Nanobody design against a TusA family sulfurtransferase

The target was a TusA family sulfurtransferase from Nitrososphaerota, possibly a single domain of the full protein. The binding site combined a helical surface with the N-terminal stretch and a loop bearing a cysteine and a proline.

Target sequence: MSQGIQIPAGLLRRLEPNRYQLDLRGYTCPYPQLYTARALKEIEKDAILEILIDNPPSRETVPRTIRNNKQEYLGTETQGPGTWKILARKITD

Starting nanobody (VHH): QVQLQESGGGLVQAGGSLRLSCAASAASGGIEYMGWYRQAPGKERAAAAAAYDTGIIYAADSVKGRFTISRDNAKNTVYLQMNSLKPEDTAVYYCAAITDDEDLYLYWGQGTQVTVSS

The two are predicted to dock like this:
């Protein structure tokens, strides 16, 4: 049985034109990568997506998902103990 | 399109062991993620353990040291060895998978019942 993935309300927010935040703290595998893939399809080309995570494996799986979606992985920043911010740019529709 | 076939559930005495298997058919590409989730009566479905094709492993704190996940990438099959079972491990166990492609979908098996009697 398969299902399409919808981002829970409130997690994807526009911060300013062409810049979005996807707050995935509190989510464990495989949801951070699933919601990241969905968000990349929903935002406009050239936008920056900030992805907040606190699930350690997501440091590897979210960048993989960004690249598999043909988008640009810009880097990962430590935000505090057990919390990271991953940056992506949507470069293809 | 992925089909998941689960096996190995059943009834076991507390302190006993069970081994679950889940085989995935892949339409194309590989299977990036395979994992086991469980849902006890009256509770939400929660992750138990999962394995990525790269060797990354996840296990919930409630099962660490008792459950061991392993994966055969050539067969697209994941195994969950459950030791030292407790009555609170009673649940329906679901296999889940994600393919390694651009359009991620979370695929689920039908579930297999595990019942641990005291």
């Amino acid at each position: 049985m398969s299902q399409g993935i919808q981002i829970p309300a409130g997690l994807l927010r526009r911060l300013e034109p062409n810049r979005y935040q996807l707050d995935l703290r509190g989510y464990t595998c495989p949801y951070p990568q699933l919601y990241t893939a969905r968000a990349l399809k929903e935002i406009e080309k050239d936008a920056i997506l900030e992805i907040l995570i606190d699930n350690p494996p997501s440091r590897e799986t979210v960048p993989r998902t960004i690249r598999n979606n043909k988008q640009e992985y810009l880097g990962t920043e430590t935000q505090g103990p057990g919390t990271w911010k991953i940056l992506a740019r949507k470069i293809t529709d | 399109q992925v089909q998941l076939q689960e096996s190995g559930g059943g009834l076991v005495q507390a302190g006993g062991s069970l081994r679950l298997s889940c085989a995935a058919s892949a339409a194309s590409g590989g299977i990036e993620y395979m994992g086991w989730y469980r849902q006890a009566p009256g509770k939400e479905r929660a992750a138990a353990a999962a394995a990525y094709d790269t060797g990354i492993i996840y296990a919930a704190d409630s099962v660490k040291g008792r459950f061991t996940i392993s994966r055969d990438n050539a067969k697209n099959t994941v195994y969950l060895q459950m030791n030292s079972l407790k009555p609170e491990d009673t649940a329906v166990y679901y296999c889940a998978a994600i393919t390694d492609d651009e359009d991620l979908y979370l695929y689920w098996g039908q579930g297999t019942q595990v019942t641990v009697s005291s």

Numbering runs sequentially along each chain and follows no antibody scheme. All structures and binding changes described here were computational predictions, not experimental observations. Each variant was compared with its parent, the best design up to that point.

The first variant changed the binder's CDR1, glutamate 32 to threonine and tyrosine 33 to methionine. Glu32 had hydrogen-bonded to target Gln33 and formed a salt bridge with target Arg64, while Tyr33 lay against target Cys29 and Pro30. Computed binding went down sharply. No reliable bound structure emerged, so neither replacement could be singled out.

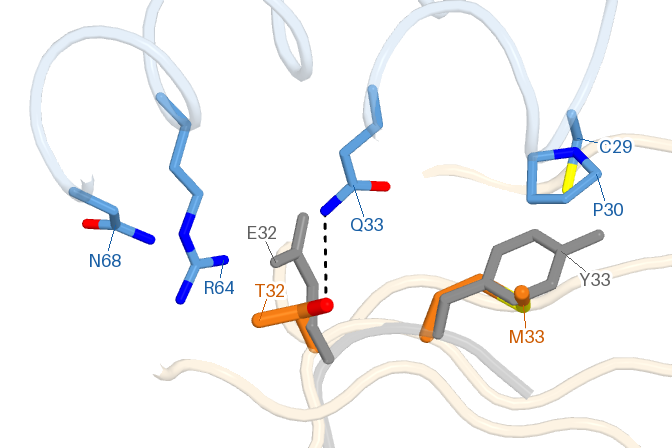
Glutamate 32 to threonine and tyrosine 33 to methionine near target Cys29, Pro30, Gln33 and Arg64, with old side chains gray, new ones orange and target residues blue. Dashes in these pictures mark polar contacts in a single prediction; a bond that most other predictions lack is treated as absent in the text.

Glutamate 32 to asparagine was tried with glutamate 102 to histidine in CDR3. The two glutamates had paired with target Arg64 and Lys41 respectively, and Glu102 also touched target Asn69. Computed binding went down. Asn32 kept only the hydrogen bond to target Gln33, and His102 found no stable partner. Losing both salt bridges was the likely cost.

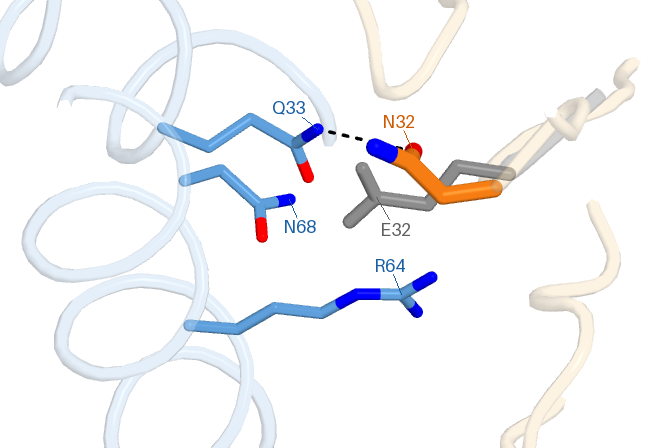
Glutamate 32 to asparagine beside target Gln33, Arg64 and Asn68.

Another variant combined tyrosine 33 to phenylalanine, against target Cys29 and Pro30, with aspartate 103 to leucine, at a salt bridge to target Lys41. Computed binding went up, and this became the parent. Phe33 preserved the packing, Leu103 made no lasting contact, and binder Leu106 gained a backbone hydrogen bond with target Gln3. The hydroxyl and the salt bridge both appeared dispensable, though the source of the gain was unclear.

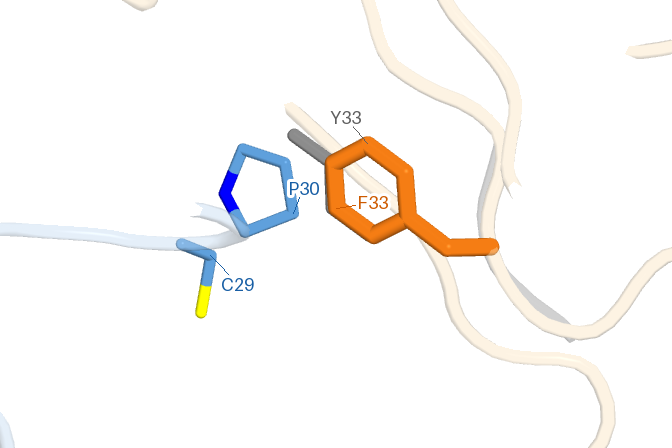
Tyrosine 33 to phenylalanine beside target Cys29 and Pro30.

In CDR2, threonine 54 to serine altered a residue that only grazed target Arg64. Computed binding was essentially unchanged, and the parent was kept. Serine made the same faint contact, suggesting that the methyl group contributed little.

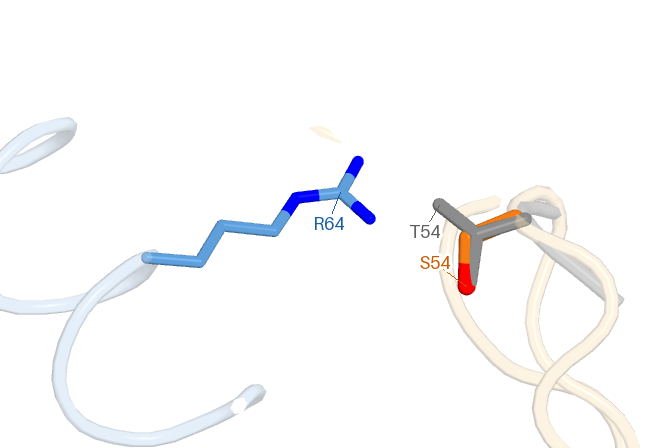
Threonine 54 to serine beside target Arg64.

Aspartate 53 to arginine came with leucine 104 to isoleucine. Asp53 had formed a salt bridge with target Arg64, and Leu104 rested on target Ala37. The pair sent computed binding down. Ile104 added contacts with target Ile5, Arg38 and Lys41, but Arg53 had no steady partner, and binder Tyr52 lost its hydrogen bond to target Gln33. A positive charge facing the target's arginine probably outweighed the new contacts.

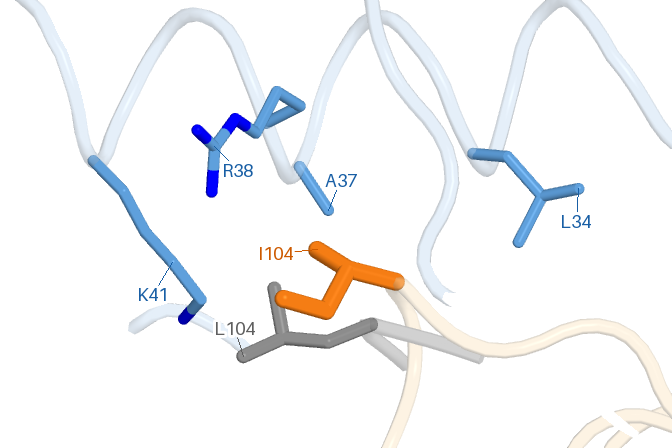
Leucine 104 to isoleucine among target Leu34, Ala37, Arg38 and Lys41.

Threonine 54 to phenylalanine, at the edge of target Arg64, was paired with leucine 106 to valine. Leu106, in CDR3, had touched target Ile5, Tyr31 and Leu34 besides its backbone bond to Gln3. Computed binding fell. Phe54 settled against target Thr61 and Arg64, but binder Glu32 and Asp53 both lost their salt bridges, and Val106 scarcely reached the target. The ring may have disturbed the arginine, while valine seemed too short.

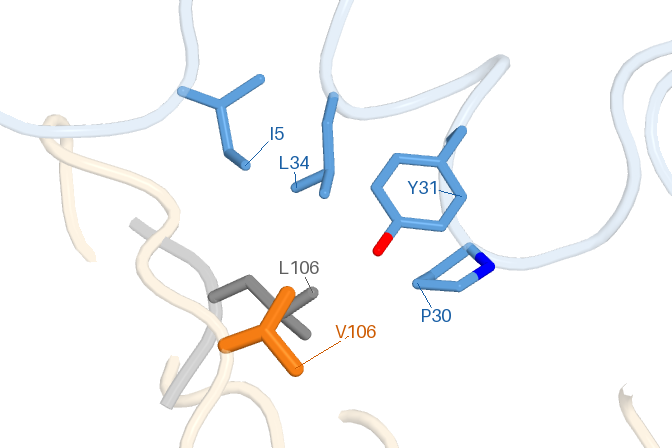
Leucine 106 to valine near target Ile5, Pro30, Tyr31 and Leu34.

Next came aspartate 53 to glutamate and isoleucine 98 to asparagine. Asp53 had paired with target Arg64, while Ile98 of CDR3 covered target Pro30, Gln33 and Leu34. Computed binding went down, with both new residues making only weak contact. Glutamate kept the charge but not the salt bridge, so length seemed to matter, and polar asparagine probably suited the largely nonpolar patch poorly.

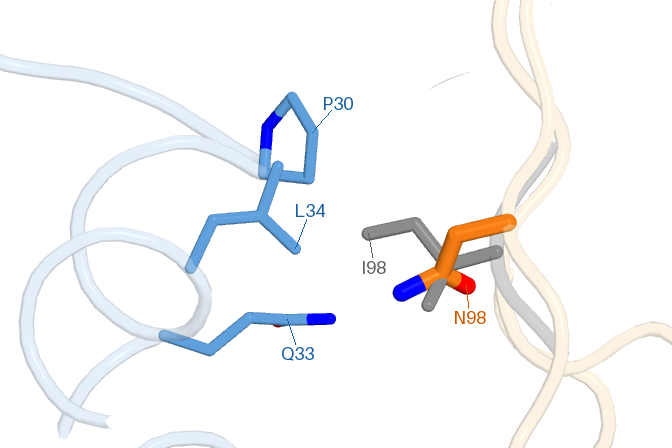
Isoleucine 98 to asparagine beside target Pro30, Gln33 and Leu34.

Glutamate 32 to phenylalanine and isoleucine 98 to alanine replaced a partner of target Gln33 and Arg64 and the residue covering target Pro30, Gln33 and Leu34. Together they brought computed binding down. Phe32 lay against target Gln33 and Leu34, while Ala98 only brushed Leu34. The ring apparently could not make up for a lost salt bridge and a mostly uncovered patch.

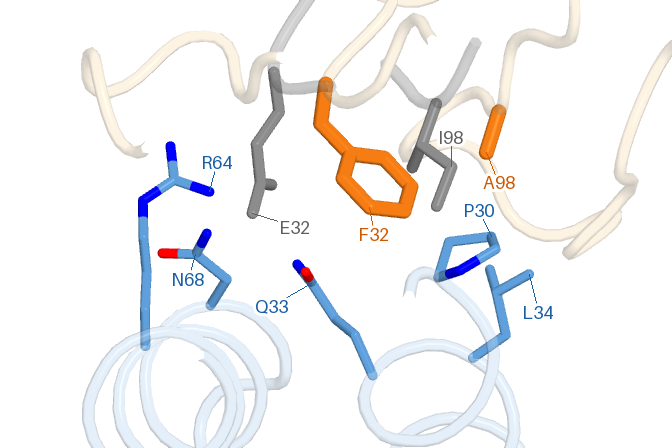
Glutamate 32 to phenylalanine and isoleucine 98 to alanine near target Pro30, Gln33, Leu34 and Arg64.

Isoleucine 98 to valine, on the same patch, was combined with aspartate 100 to leucine. In this parent, Asp100 only skimmed target Arg64 and Asn68. Computed binding rose, and both replacements were carried forward. Val98 still covered target Pro30 and Leu34, and Leu100 remained peripheral. Binder Leu104 gained a backbone hydrogen bond with target Ile5, but so had unsuccessful variants. Valine seemed large enough, and shedding a little-used charge may have helped, although the two effects were not separated.

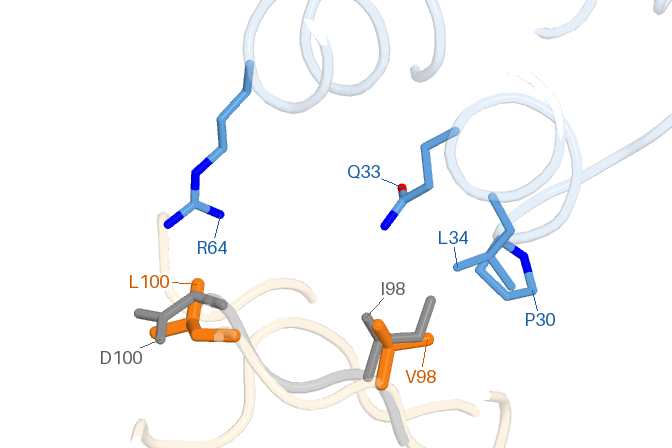
Isoleucine 98 to valine and aspartate 100 to leucine near target Pro30, Gln33, Leu34 and Arg64.

Phenylalanine 33 to tryptophan, against target Cys29 and Pro30, accompanied aspartate 53 to tyrosine, at the salt bridge to target Arg64. Computed binding dropped steeply. Trp33 kept the same neighbors, but Tyr53 hardly met the arginine, and binder Tyr52, Leu104 and Leu106 each lost a contact. Beyond the missing charge, the larger rings may have shifted the fit.

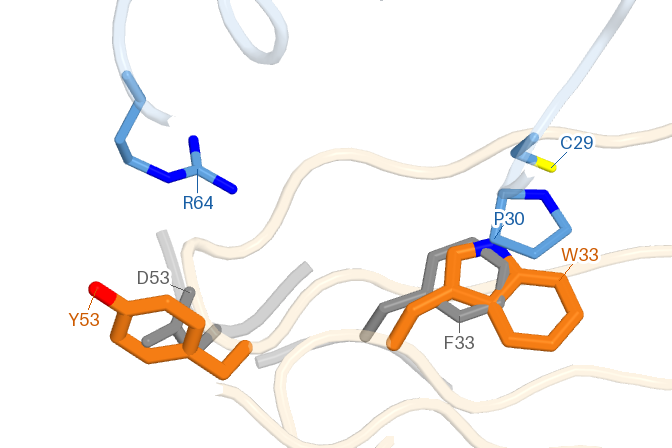
Phenylalanine 33 to tryptophan and aspartate 53 to tyrosine near target Cys29, Pro30 and Arg64.

A further variant carried glutamate 32 to tyrosine and tyrosine 105 to lysine. Glu32 had engaged target Gln33 and Arg64, and Tyr105 in CDR3 lay on target Gly4. Computed binding went down. Tyr32 packed against Gln33 and Arg64 and hydrogen-bonded to the backbone of target Thr61, while Lys105 made only glancing contacts. The lost salt bridge and looser packing at the target's N-terminus could each have contributed.

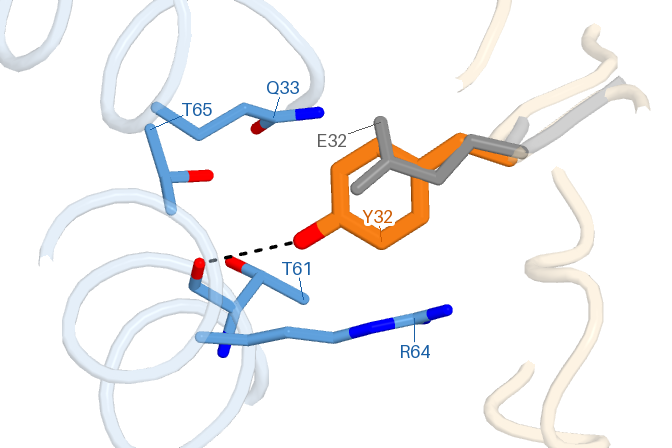
Glutamate 32 to tyrosine among target Gln33, Thr61, Arg64 and Thr65.

Isoleucine 56 to lysine, in CDR2, was tested with leucine 106 to asparagine. Ile56 had rested against target Glu60, and Leu106 touched target Gln3, Pro30 and Tyr31. Computed binding went far down, and the complex could not be modelled with confidence. Swapping two nonpolar contacts for polar side chains was a plausible cause, even with lysine placed near a glutamate.

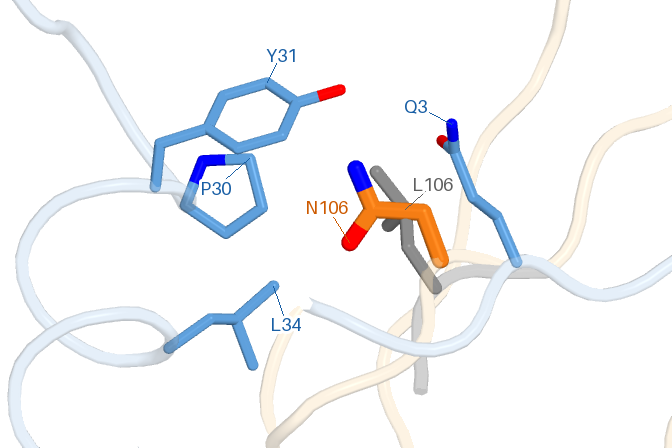
Leucine 106 to asparagine near target Gln3, Pro30, Tyr31 and Leu34, with the variant laid onto the parent's pose.

Isoleucine 56 to phenylalanine changed only the residue resting on target Glu60. The result was a large fall in computed binding. Phe56 barely reached Glu60, and distant binder Leu104 lost its contacts with target Ile5 and Arg38. The position seemed sensitive to shape, although the local contacts did not explain so large an effect.

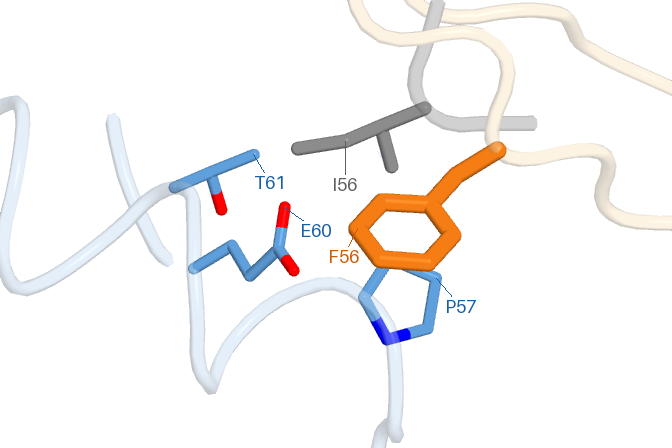
Isoleucine 56 to phenylalanine near target Pro57, Glu60 and Thr61.

Phenylalanine 33 to tryptophan was then paired with tyrosine 52 to glutamine in CDR2. Phe33 had covered target Cys29 and Pro30, while Tyr52 touched target Cys29 and Thr61 and hydrogen-bonded to target Gln33. Computed binding went down heavily, leaving no trustworthy pose. Both rings had met the target's cysteine, so enlarging one and removing the other may have spoiled a shared surface.

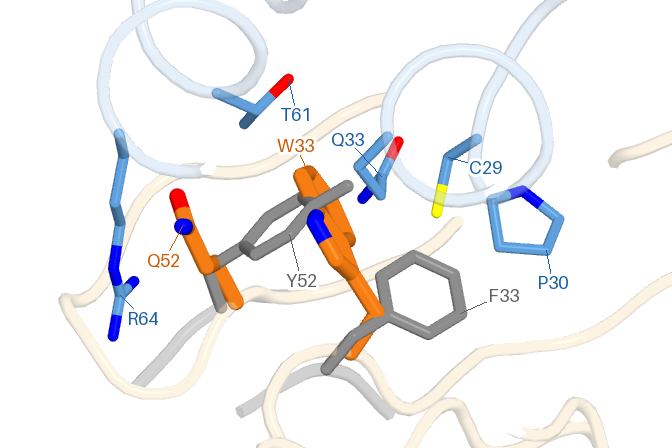
Tyrosine 52 to glutamine and phenylalanine 33 to tryptophan near target Cys29, Pro30, Gln33 and Thr61.

Leucine 104 to aspartate altered a CDR3 residue that lay against target Ala37, Arg38 and Lys41 and shared a backbone hydrogen bond with target Ile5. Computed binding went up greatly, making this the new parent. Asp104 kept those contacts and added salt bridges to both Arg38 and Lys41. As the sole replacement it accounted for the gain, most likely by supplying a negative charge between two positive ones.

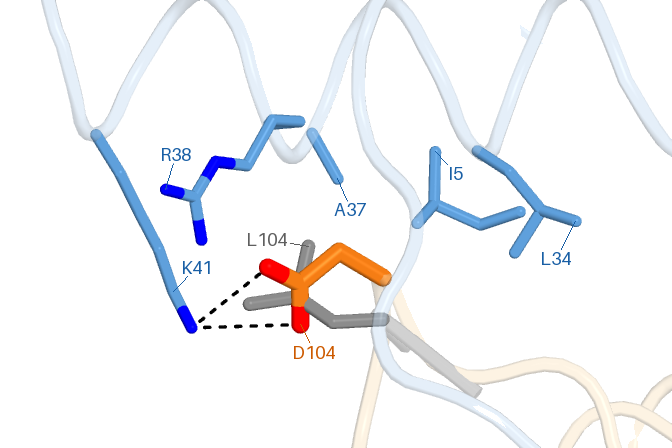
Leucine 104 to aspartate among target Ile5, Ala37, Arg38 and Lys41.

On either side of it, leucine 103 to arginine and tyrosine 105 to asparagine were tried together. Leu103 now touched target Asn68 and Asn69, and Tyr105 lay along target Ser2, Gln3 and Gly4. Computed binding fell sharply. Arg103 retained only Asn68, Asn105 hydrogen-bonded to the Gly4 backbone, and binder Asp104 lost its salt bridge to target Arg38. The added positive charge or the missing ring may have unsettled the loop.

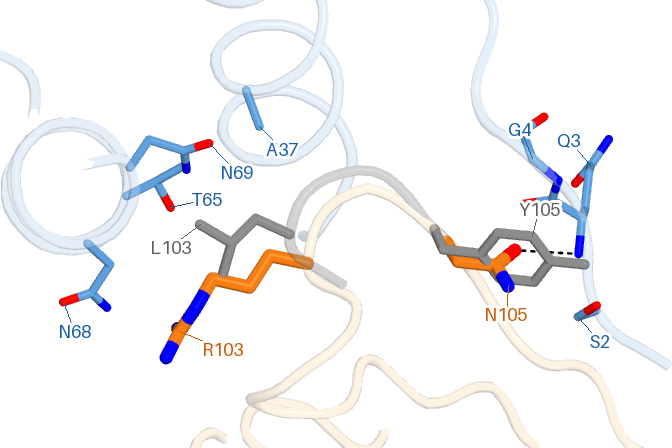
Leucine 103 to arginine and tyrosine 105 to asparagine near target Ser2, Gln3, Gly4, Asn68 and Asn69.

Tyrosine 52 to leucine was combined with leucine 103 to phenylalanine. Tyr52 had contacted target Cys29, Gln33 and Thr61, and Leu103 touched target Asn68 and Asn69. Computed binding went down by a wide margin. Phe103 kept both neighbors, whereas Leu52 reached only Thr61. This pointed to the lost tyrosine ring and hydrogen bond, though neither replacement was tested alone.

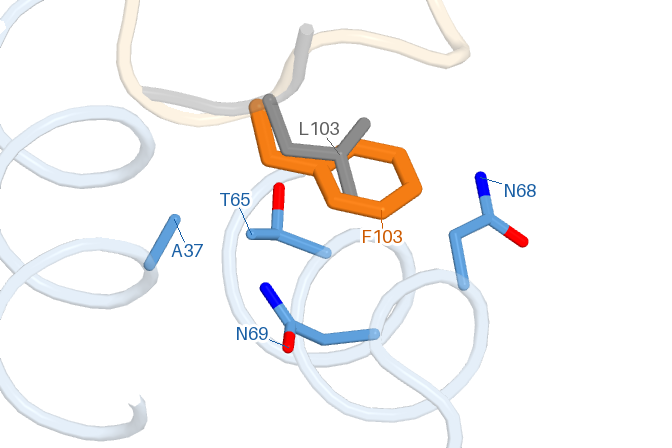
Leucine 103 to phenylalanine near target Ala37, Thr65, Asn68 and Asn69.

The best design overall was the variant that introduced Asp104, which also carried Phe33, Val98, Leu100 and Leu103. Its interface was predicted with confidence, and its computed binding was far above that of the starting nanobody.

Final sequence: QVQLQESGGGLVQAGGSLRLSCAASAASGGIEFMGWYRQAPGKERAAAAAAYDTGIIYAADSVKGRFTISRDNAKNTVYLQMNSLKPEDTAVYYCAAVTLDELDYLYWGQGTQVTVSS

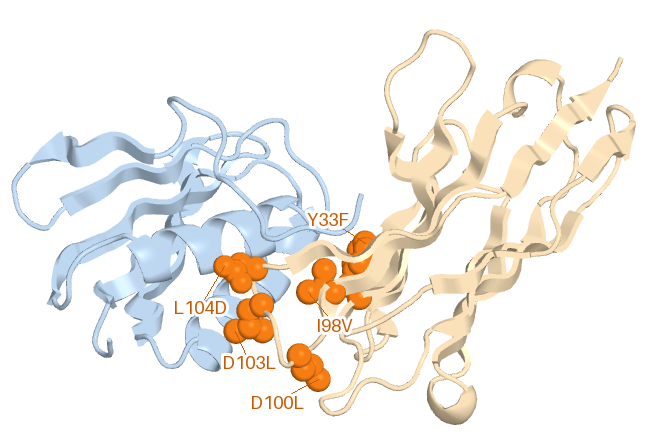
The whole final complex, with the target pale blue, the binder pale orange and side chains that differ from the start as orange spheres.

Against this target, the predictions favored acidic side chains facing the basic residues. The clearest case was binder Asp104 between target Arg38 and Lys41. Binder Glu32 and Asp53 served target Arg64, and every variant replacing either lost computed binding, although each also carried a second replacement. Acids were not needed at binder positions 100 and 103, where leucine was accepted.

Elsewhere the predictions favored closely fitted packing: binder Phe33 and Tyr52 around target Cys29, with the tyrosine hydrogen-bonded to target Gln33; binder Val98 over target Pro30 and Leu34; and binder Ile56 against target Glu60. Binder Tyr105 and Leu106 held the target's N-terminal stretch, aided by backbone hydrogen bonds from positions 104 and 106. The computed results argued against phenylalanine at binder position 56 and, on the weaker evidence of paired replacements, against tryptophan at 33, loss of the ring at 52 or 105, arginine at 53 or 103, and polar or overly short side chains at 98 and 106.